# Designing a minibinder against a Streptomyces DUF4304 protein

The target was a DUF4304 domain-containing protein from Streptomyces. Its binding site was a mostly helical surface, rich in aromatic and aliphatic side chains and studded with arginines.

Target sequence: MFAQLAPFCEPAFLAVYRGFLRNALIGVLMEAEFTPEASDGVDCDFVRAYNGFSQFWFVSLQFTHPGLDACGNRAFWSAALPSGVTFLNDLNDVLSCYKEALDGTDFAGSRLYRISMREGIPYQAVARRTLAGGLAARDRLLALAADDQHPHVERYAAGYVYFHLRCRRYRWNDIYPGLTPTDT

The starting binder had 68 residues and three helices: MPDLDGMTPEELGEEILSELKGYAESLPEAVTPFVAAVFASFAEIHFSLNGEIDDDDQELIDDFESYA

Predicted structure:
């Protein structure tokens, strides 16, 4: 539950959260209107910025450290949001590749597949480029952080990757069963 | 069946994992109580939106909560 997050439920903050949730819903609706065979990559890149809930999720970084409060750090948040969204989306797209390749569920609708079709390059080459782009976005995000913010931004990025590697729905345990957390 | 240009899904996954494995191996030491609370909440909300939370999903939630 978000009980320890309740102090951040002020009206201005709730309006930002509602706005980002509305953007995610718009992105889902836009996605539903496109056929998977559309090779016009403009739409899949634009839609991805909205449909992944990444704007909504990225704002949760402010709850990791008081020095990241949105109201007190508007310059940081204005500069960080695009890189934060790119990091979350690119890493989710890449971290979904294995399970999607196994099952084929949603594979043809995925942003990486649509880029592959649009650009005429192999899917795995798109995946490699997207991973590099996501890690570059992480580096840009870290470069924006002040000294007291930097460790919390870094740990948030690591926590996001850890979530995917440990979530059995992504099936990374098939490949590396040693993804068990340690107590040290 | 996805066309991976002769690469198996496992080979694709191993390549991706090789870049990110260092994160996974160091993560428990990097997680603070606030980060842990955020990702426990992520997991609970994400899984609830995708249906019922199964035992594996609950294990991940509990894992993050152990650091919070």
């Amino acid at each position: 539950m978000f009980a320890q997050l309740a102090p951040f439920c002020e009206p201005a903050f709730l309006a930002v959260y509602r706005g980002f949730l509305r953007n995610a819903l718009i992105g889902v609706l836009m996605e539903a209107e496109f056929t998977p065979e559309a090779s016009d990559g403009v739409d899949c890149d634009f839609v991805r910025a909205y449909n992944g809930f990444s704007q909504f999720w990225f704002v949760s970084l402010q709850f990791t450290h008081p020095g990241l409060d949105a109201c007190g750090n508007r310059a940081f948040w204005s500069a960080a949001l695009p890189s934060g969204v790119t990091f979350l989306n690119d890493l989710n797209d890449v971290l979904s590749c294995y399970k999607e390749a196994l099952d084929g569920t949603d594979f043809a609708g995925s942003r990486l597949y649509r880029i592959s079709m649009r650009e005429g390059i192999p899917y795995q080459a798109v995946a490699r480029r997207t991973l590099a782009g996501g890690l570059a976005a992480r580096d840009r995000l870290l470069a924006l952080a002040a000294d007291d913010q930097h460790p919390h931004v870094e740990r948030y990025a690591a926590g996001y990757v850890y979530f995917h590697l440990r979530c059995r729905r992504y099936r990374w345990n098939d490949i590396y069963p040693g993804l068990t957390p340690t107590d040290t | 069946m996805p066309d991976l240009d002769g690469m198996t899904p496992e080979e694709l996954g191993e390549e991706i994992l090789s870049e990110l494995k260092g994160y996974a191996e160091s993560l428990p030491e990097a997680v603070t109580p606030f980060v842990a609370a955020v990702f426990a909440s992520f997991a609970e909300i994400h899984f609830s939106l995708n249906g019922e939370i199964d035992d594996d999903d609950q294990e991940l939630i509990d894992d993050f909560e152990s650091y919070a």

All structures and binding effects described here were computed, and none was measured.

Binder helix 1 lay along target residues including Leu91, Leu131 and Trp172. Helix 2 covered the target's Trp57, Thr64 and Phe163, while helix 3 met its Arg166, Arg168 and Arg169. Each design was made from the running best and compared with it, and every substitution was in the binder.

## Glutamates along helix 1

The first design combined E19A and E52D, left predicted affinity about the same, and was not kept. Binder Glu19 had rested against target Leu131, which the shorter alanine only grazed. Either acid at loop position 52 made just a marginal contact with target Arg169.

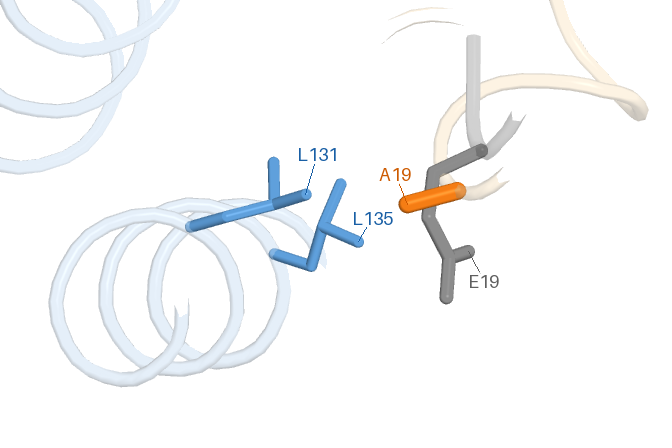
E19A beside target Leu131 and Leu135, with the old side chain in gray, the new one in orange and target residues in blue. The close-ups each come from a single predicted structure, whose polar contacts are dashed; the discussion ignores those that don't recur across predictions.

E14D was level with the starting design by the score, so the running best stood. Both acids only brushed target Ile175. A backbone hydrogen bond from binder Leu4 to target Gln124 disappeared at no evident cost.

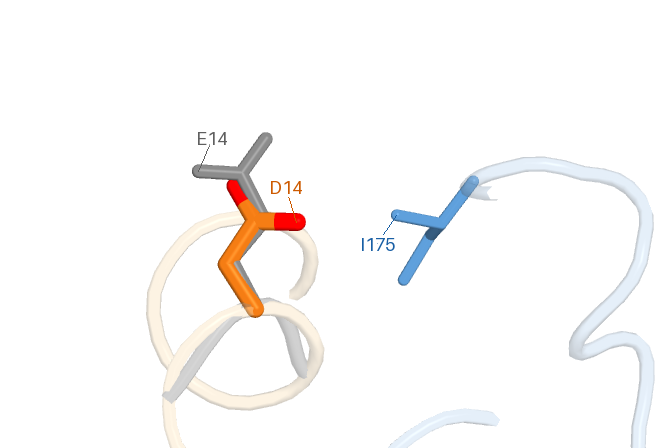
E14D beside target Ile175.

## The aromatic faces of helices 2 and 3 and a neighboring salt bridge

Together, F42Y and H46Y gave a predicted gain and became the running best. Binder Phe42 had contacted target Trp57 and Ser60, whereas Tyr42 lay against Trp57 and Phe163. Binder Tyr46 kept the histidine's contact with target Phe163 and also reached target Tyr170, adding both packing and a hydrogen bond. Tyrosine's long reach and polar tip plausibly suited this aromatic patch, although neither substitution was tested alone.

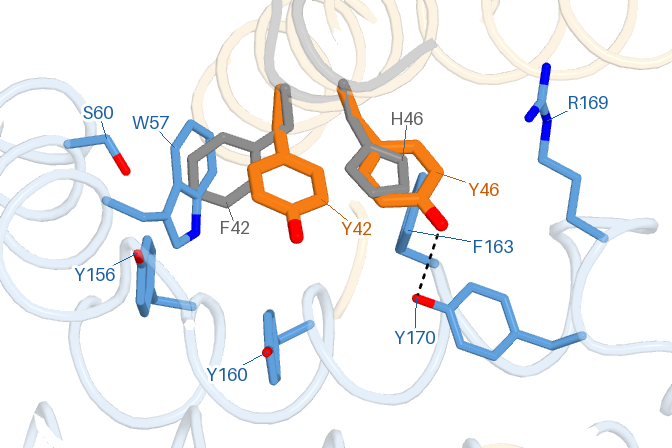
F42Y and H46Y among target Trp57, Ser60, Phe163 and Tyr170.

The design carrying F39I and D57S was inferior by the score. Binder Phe39 had nestled among target Trp57, Tyr156, Gly159 and Tyr160, and binder Asp57 had formed a salt bridge with target Arg169. Neither replacement held a consistent contact. Isoleucine is hydrophobic but lacks a ring's flat surface, so lost packing, lost charge pairing or both could have been responsible.

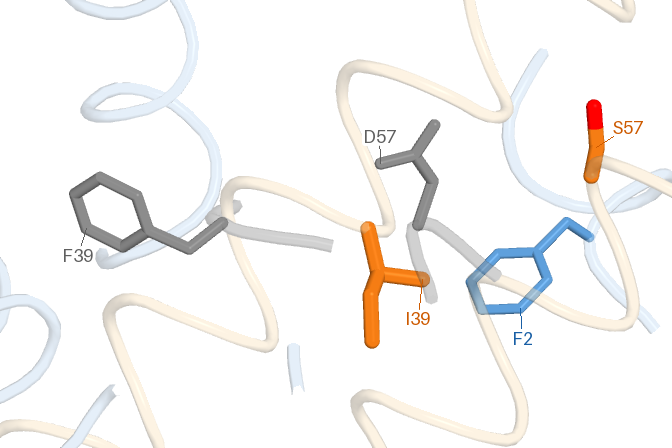
F39I and D57S, with the old binder overlaid on the new pose and target Phe2 drawn.

Pairing D57Y with F64T was expected to reduce affinity. Binder Tyr57 leaned on target Cys167 and Arg169, but the salt bridge was gone. Threonine at binder position 64 gave up the phenylalanine's contacts with target Tyr162 and Phe163. The new packing apparently could not repay those losses.

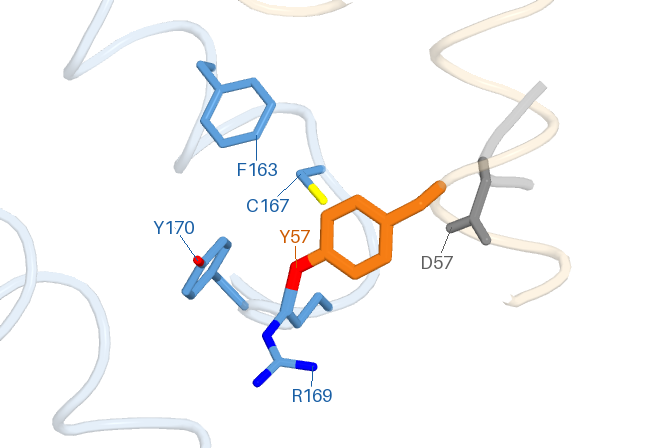
D57Y near target Phe163, Cys167, Arg169 and Tyr170.

D3A with D57A also produced a predicted loss. Binder Asp3 had hardly engaged target Tyr123 and Gln124, and Ala3 gained a backbone-to-backbone hydrogen bond with Tyr123, while binder Pro2 left target Ala101 and Phe107. Alanine at 57 again removed the bridge to target Arg169. Three different replacements of Asp57 had now accompanied losses, suggesting that its charge mattered, though each came with another substitution.

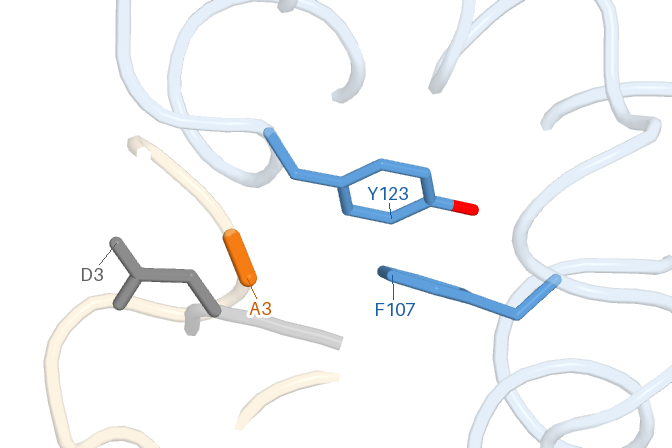
D3A beside target Phe107 and Tyr123.

## Helix 1 and the target's hydrophobic patch

With L17E and Y42F, the binder was far less likely to bind, by the model. It could not be placed reliably on the target, so its new contacts were unknown. Binder Leu17 had sat against target Trp172 and Ile175, where a carboxylate would shed water with little compensation. Since Y42F merely restored the starting residue beside target Trp57, L17E was the likelier cause.

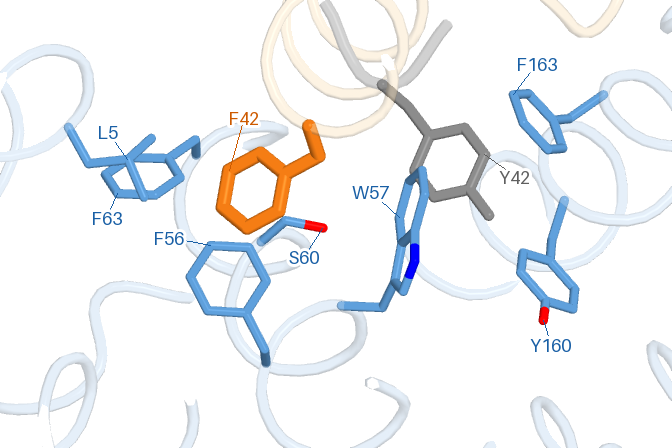
Y42F among target residues including Trp57, Ser60 and Phe163.

G13E plus N50G brought a large predicted loss and left the binding geometry uncertain. Binder Gly13 had lightly touched target Tyr98, Trp172 and Ile175, and may have left no room for a long, charged side chain. Binder Asn50 had only skimmed target Arg169, but glycine there could have destabilized the end of helix 2. The two effects could not be separated.

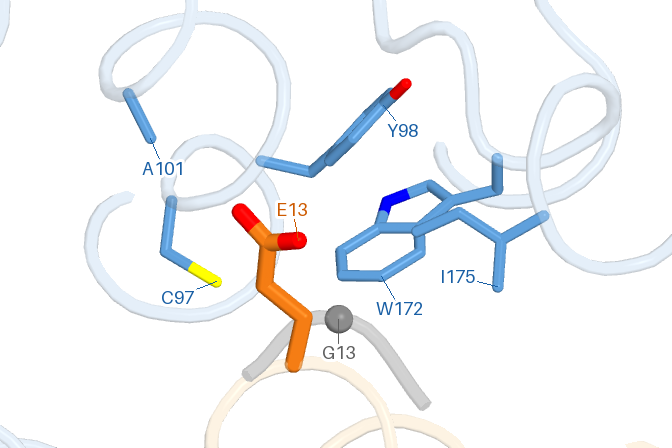
G13E among target residues including Tyr98, Trp172 and Ile175.

Combining L20Y and F39L made a design that was far inferior by the score, with no dependable complex to inspect. Binder Leu20 had fitted among target Leu91, Leu95 and Leu131, where tyrosine may have been too bulky or too polar. Leucine at binder position 39 also took a ring away from the aromatic patch around target Trp57 and Tyr160. Either change could have contributed.

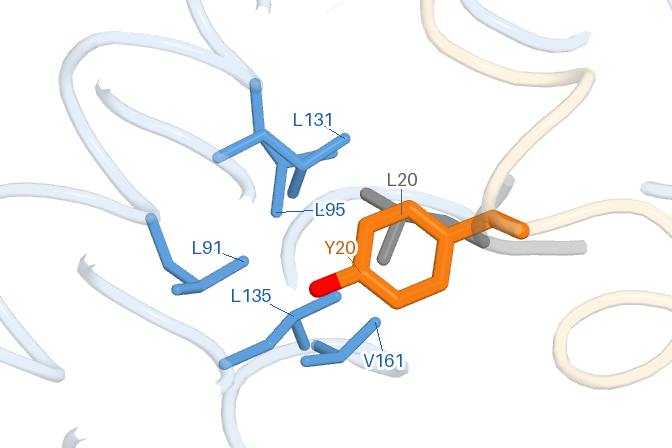
L20Y among target Leu91, Leu95, Leu131, Leu135 and Val161.

M1I and E14L made no appreciable difference to predicted affinity and were not carried forward. Binder residue 1 had no lasting contact in either form. Binder Leu14 met target Ile175 more fully than glutamate had, while binder Val38 lost target Tyr156. Extra hydrophobic contact at one spot did not ensure an overall gain.

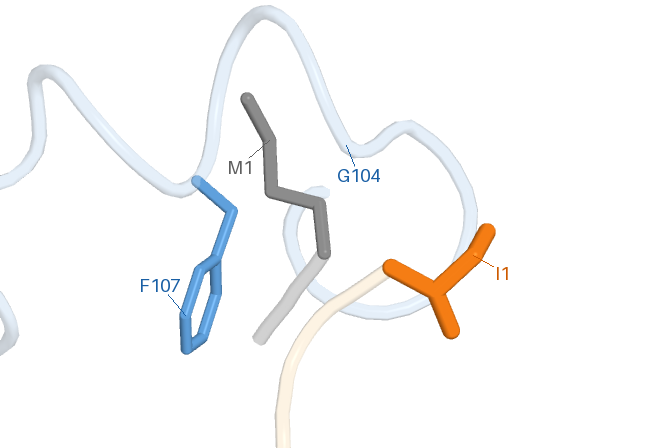
M1I with target Gly104 and Phe107.

On its own, E15F was expected to reduce affinity. Binder Glu15 had both lain against target Arg128 and formed a salt bridge with it. Phenylalanine touched Arg128 and target Gln124 but could not pair with the charge, and binder Glu10 and Leu20 lost contact with target Tyr98 and Leu91, respectively. New contacts from the binder's N-terminal loop apparently did not compensate.

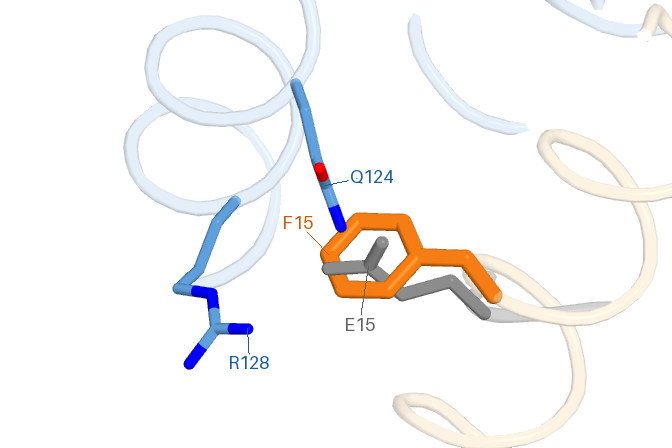
E15F beside target Gln124 and Arg128.

The single substitution L20K caused a large predicted loss, and no trustworthy bound arrangement emerged. In the earlier geometry, lysine would have carried a charge into the cluster of target Leu91, Leu95 and Leu131. Taken with the tyrosine variant, this suggested a need for a nonpolar side chain of about leucine's size.

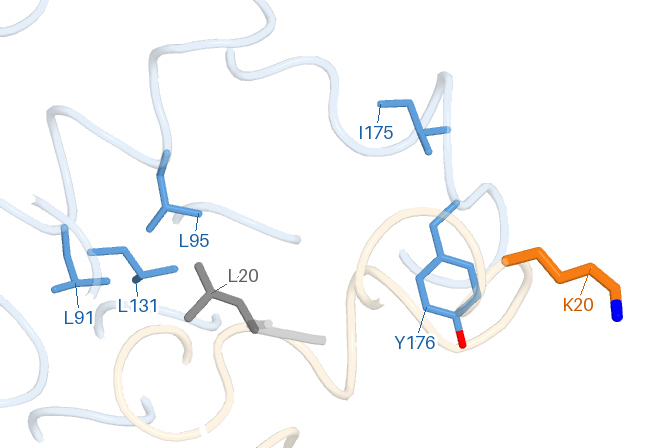
L20K overlaid on the earlier design's pose, near target Leu91, Leu95 and Leu131.

## The two ends of helix 1

L27F was expected to enhance affinity greatly, and it joined Tyr42 and Tyr46 in the running best. Binder Leu27 had contacted only target Ala158, whereas the ring spread across Ala158, Gly159 and Tyr162. Small residues such as alanine and glycine leave a flat stretch on a helix, which the broader side chain probably covered better. Nearby, binder Ala24 and Pro28 gained contact with target Tyr162, and binder Leu17 with target Tyr176.

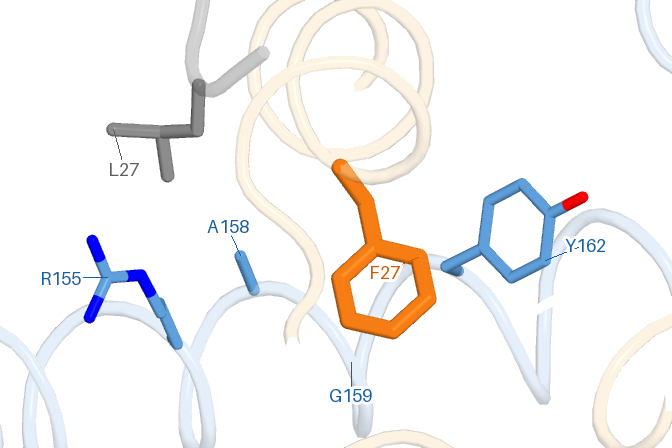
L27F near target Arg155, Ala158, Gly159 and Tyr162, with the old binder overlaid on the new pose.

E15F, repeated on this new running best, left the design far less likely to bind, by the model. Losing the salt bridge to target Arg128 remained a reasonable explanation. Without a reliable structure, however, contacts could not explain why the penalty was larger this time.

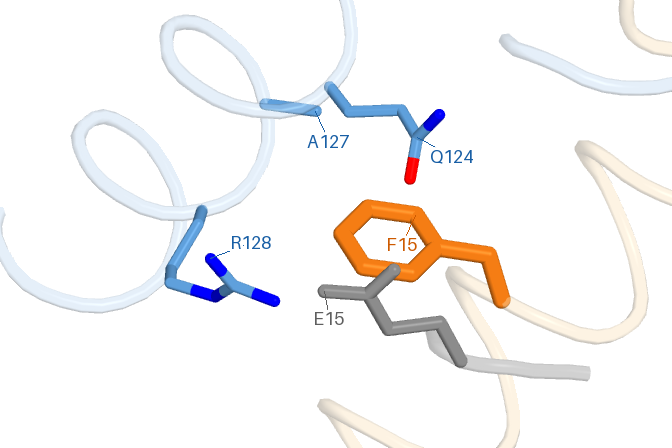
E15F with target Gln124, Ala127 and Arg128.

## Helix 2 and the helix 1 contact with target Arg138

I45T was neutral by the score and was not adopted at this point. Binder Ile45 had touched target Trp57, and threonine kept that contact while adding target Met1. The position seemed to tolerate a smaller, more polar residue.

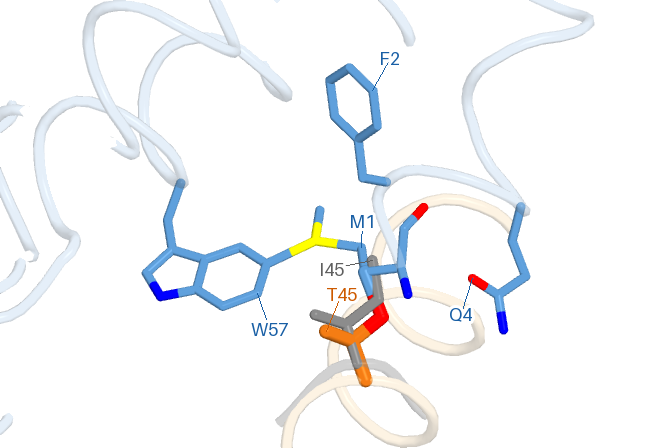
I45T near target Met1, Phe2, Gln4 and Trp57.

Y23D together with I45T was superior by the score, and both entered the running best. Binder Tyr23 had packed against and hydrogen-bonded to target Arg138. Aspartate formed a salt bridge with it instead and also contacted target Ala158 and Val161. Binder Thr45 now had no persistent contact, while binder Val38 and Leu49 picked up target Tyr156 and Phe53, respectively. Because I45T alone had been neutral, the gain probably came from Y23D and its new charge pair.

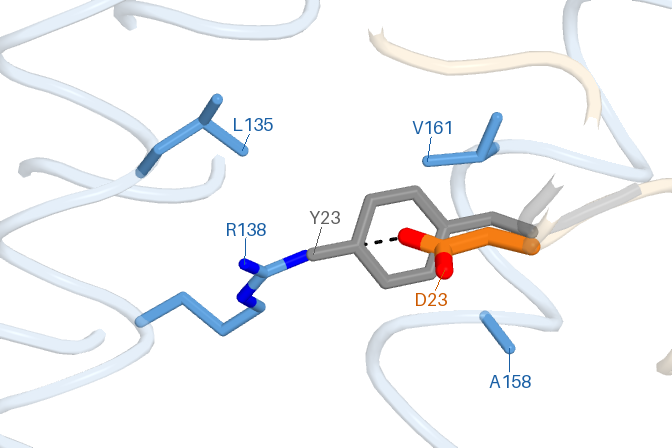
Y23D among target Leu135, Arg138, Ala158 and Val161.

V35I and F39W resulted in a predicted loss and were dropped. Binder Ile35 retained valine's contacts with target Thr64 and Arg155. Binder Trp39 stayed against target Tyr156, Gly159 and Tyr160 and added a hydrogen bond to the Tyr156 backbone, but it lost target Trp57. One or both larger side chains may have fitted less well, though the contacts did not settle this.

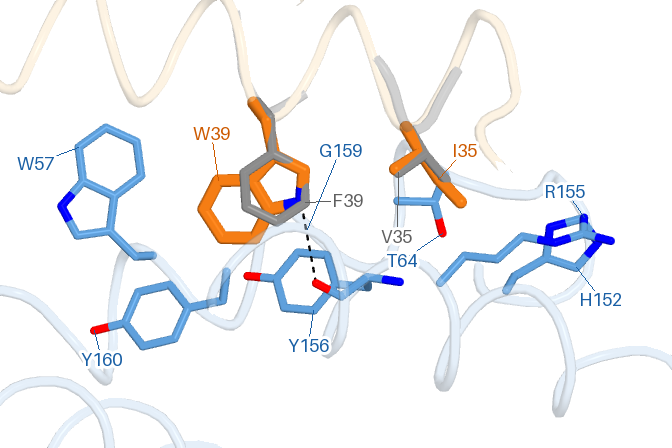
F39W and V35I among target residues including Trp57, Thr64, Arg155 and Tyr156.

## The whole interface

The best design overall carried Y23D, L27F, F42Y, I45T and H46Y. It was far superior to the start by the score, and its interface was predicted with confidence.

Its sequence was: MPDLDGMTPEELGEEILSELKGDAESFPEAVTPFVAAVFASYAETYFSLNGEIDDDDQELIDDFESYA

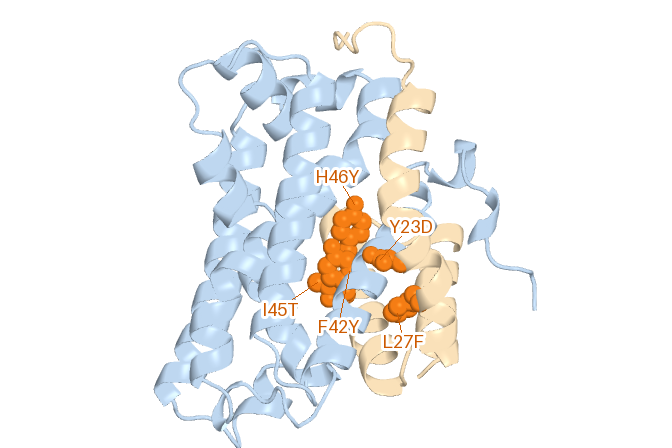
The whole final complex, with the target in pale blue, the binder in pale orange and side chains that differ from the start as orange spheres.

The predictions favored a hydrophobic center matched closely to the target's shape. On binder helix 1, that meant leucine at 20 for the target's leucine cluster, probably leucine at 17 for its Trp172 and Ile175, and phenylalanine at 27 across its Ala158, Gly159 and Tyr162. Paired substitutions also supported aromatic binder residues on the other helices: Phe39, Tyr42 and Tyr46 along the surface from target Trp57 to Tyr170, and Phe64 against target Tyr162 and Phe163.

Around that center, the predictions favored acids facing arginines, with binder Glu15, Asp23 and probably Asp57 meeting target Arg128, Arg138 and Arg169, respectively. Binder positions 1, 14, 19, 45 and 52 tolerated the changes tried. The model argued against removing those salt bridges or placing charge in the hydrophobic face of helix 1 and, less certainly, against enlarging Gly13 or exchanging Phe39 for a smaller or larger side chain.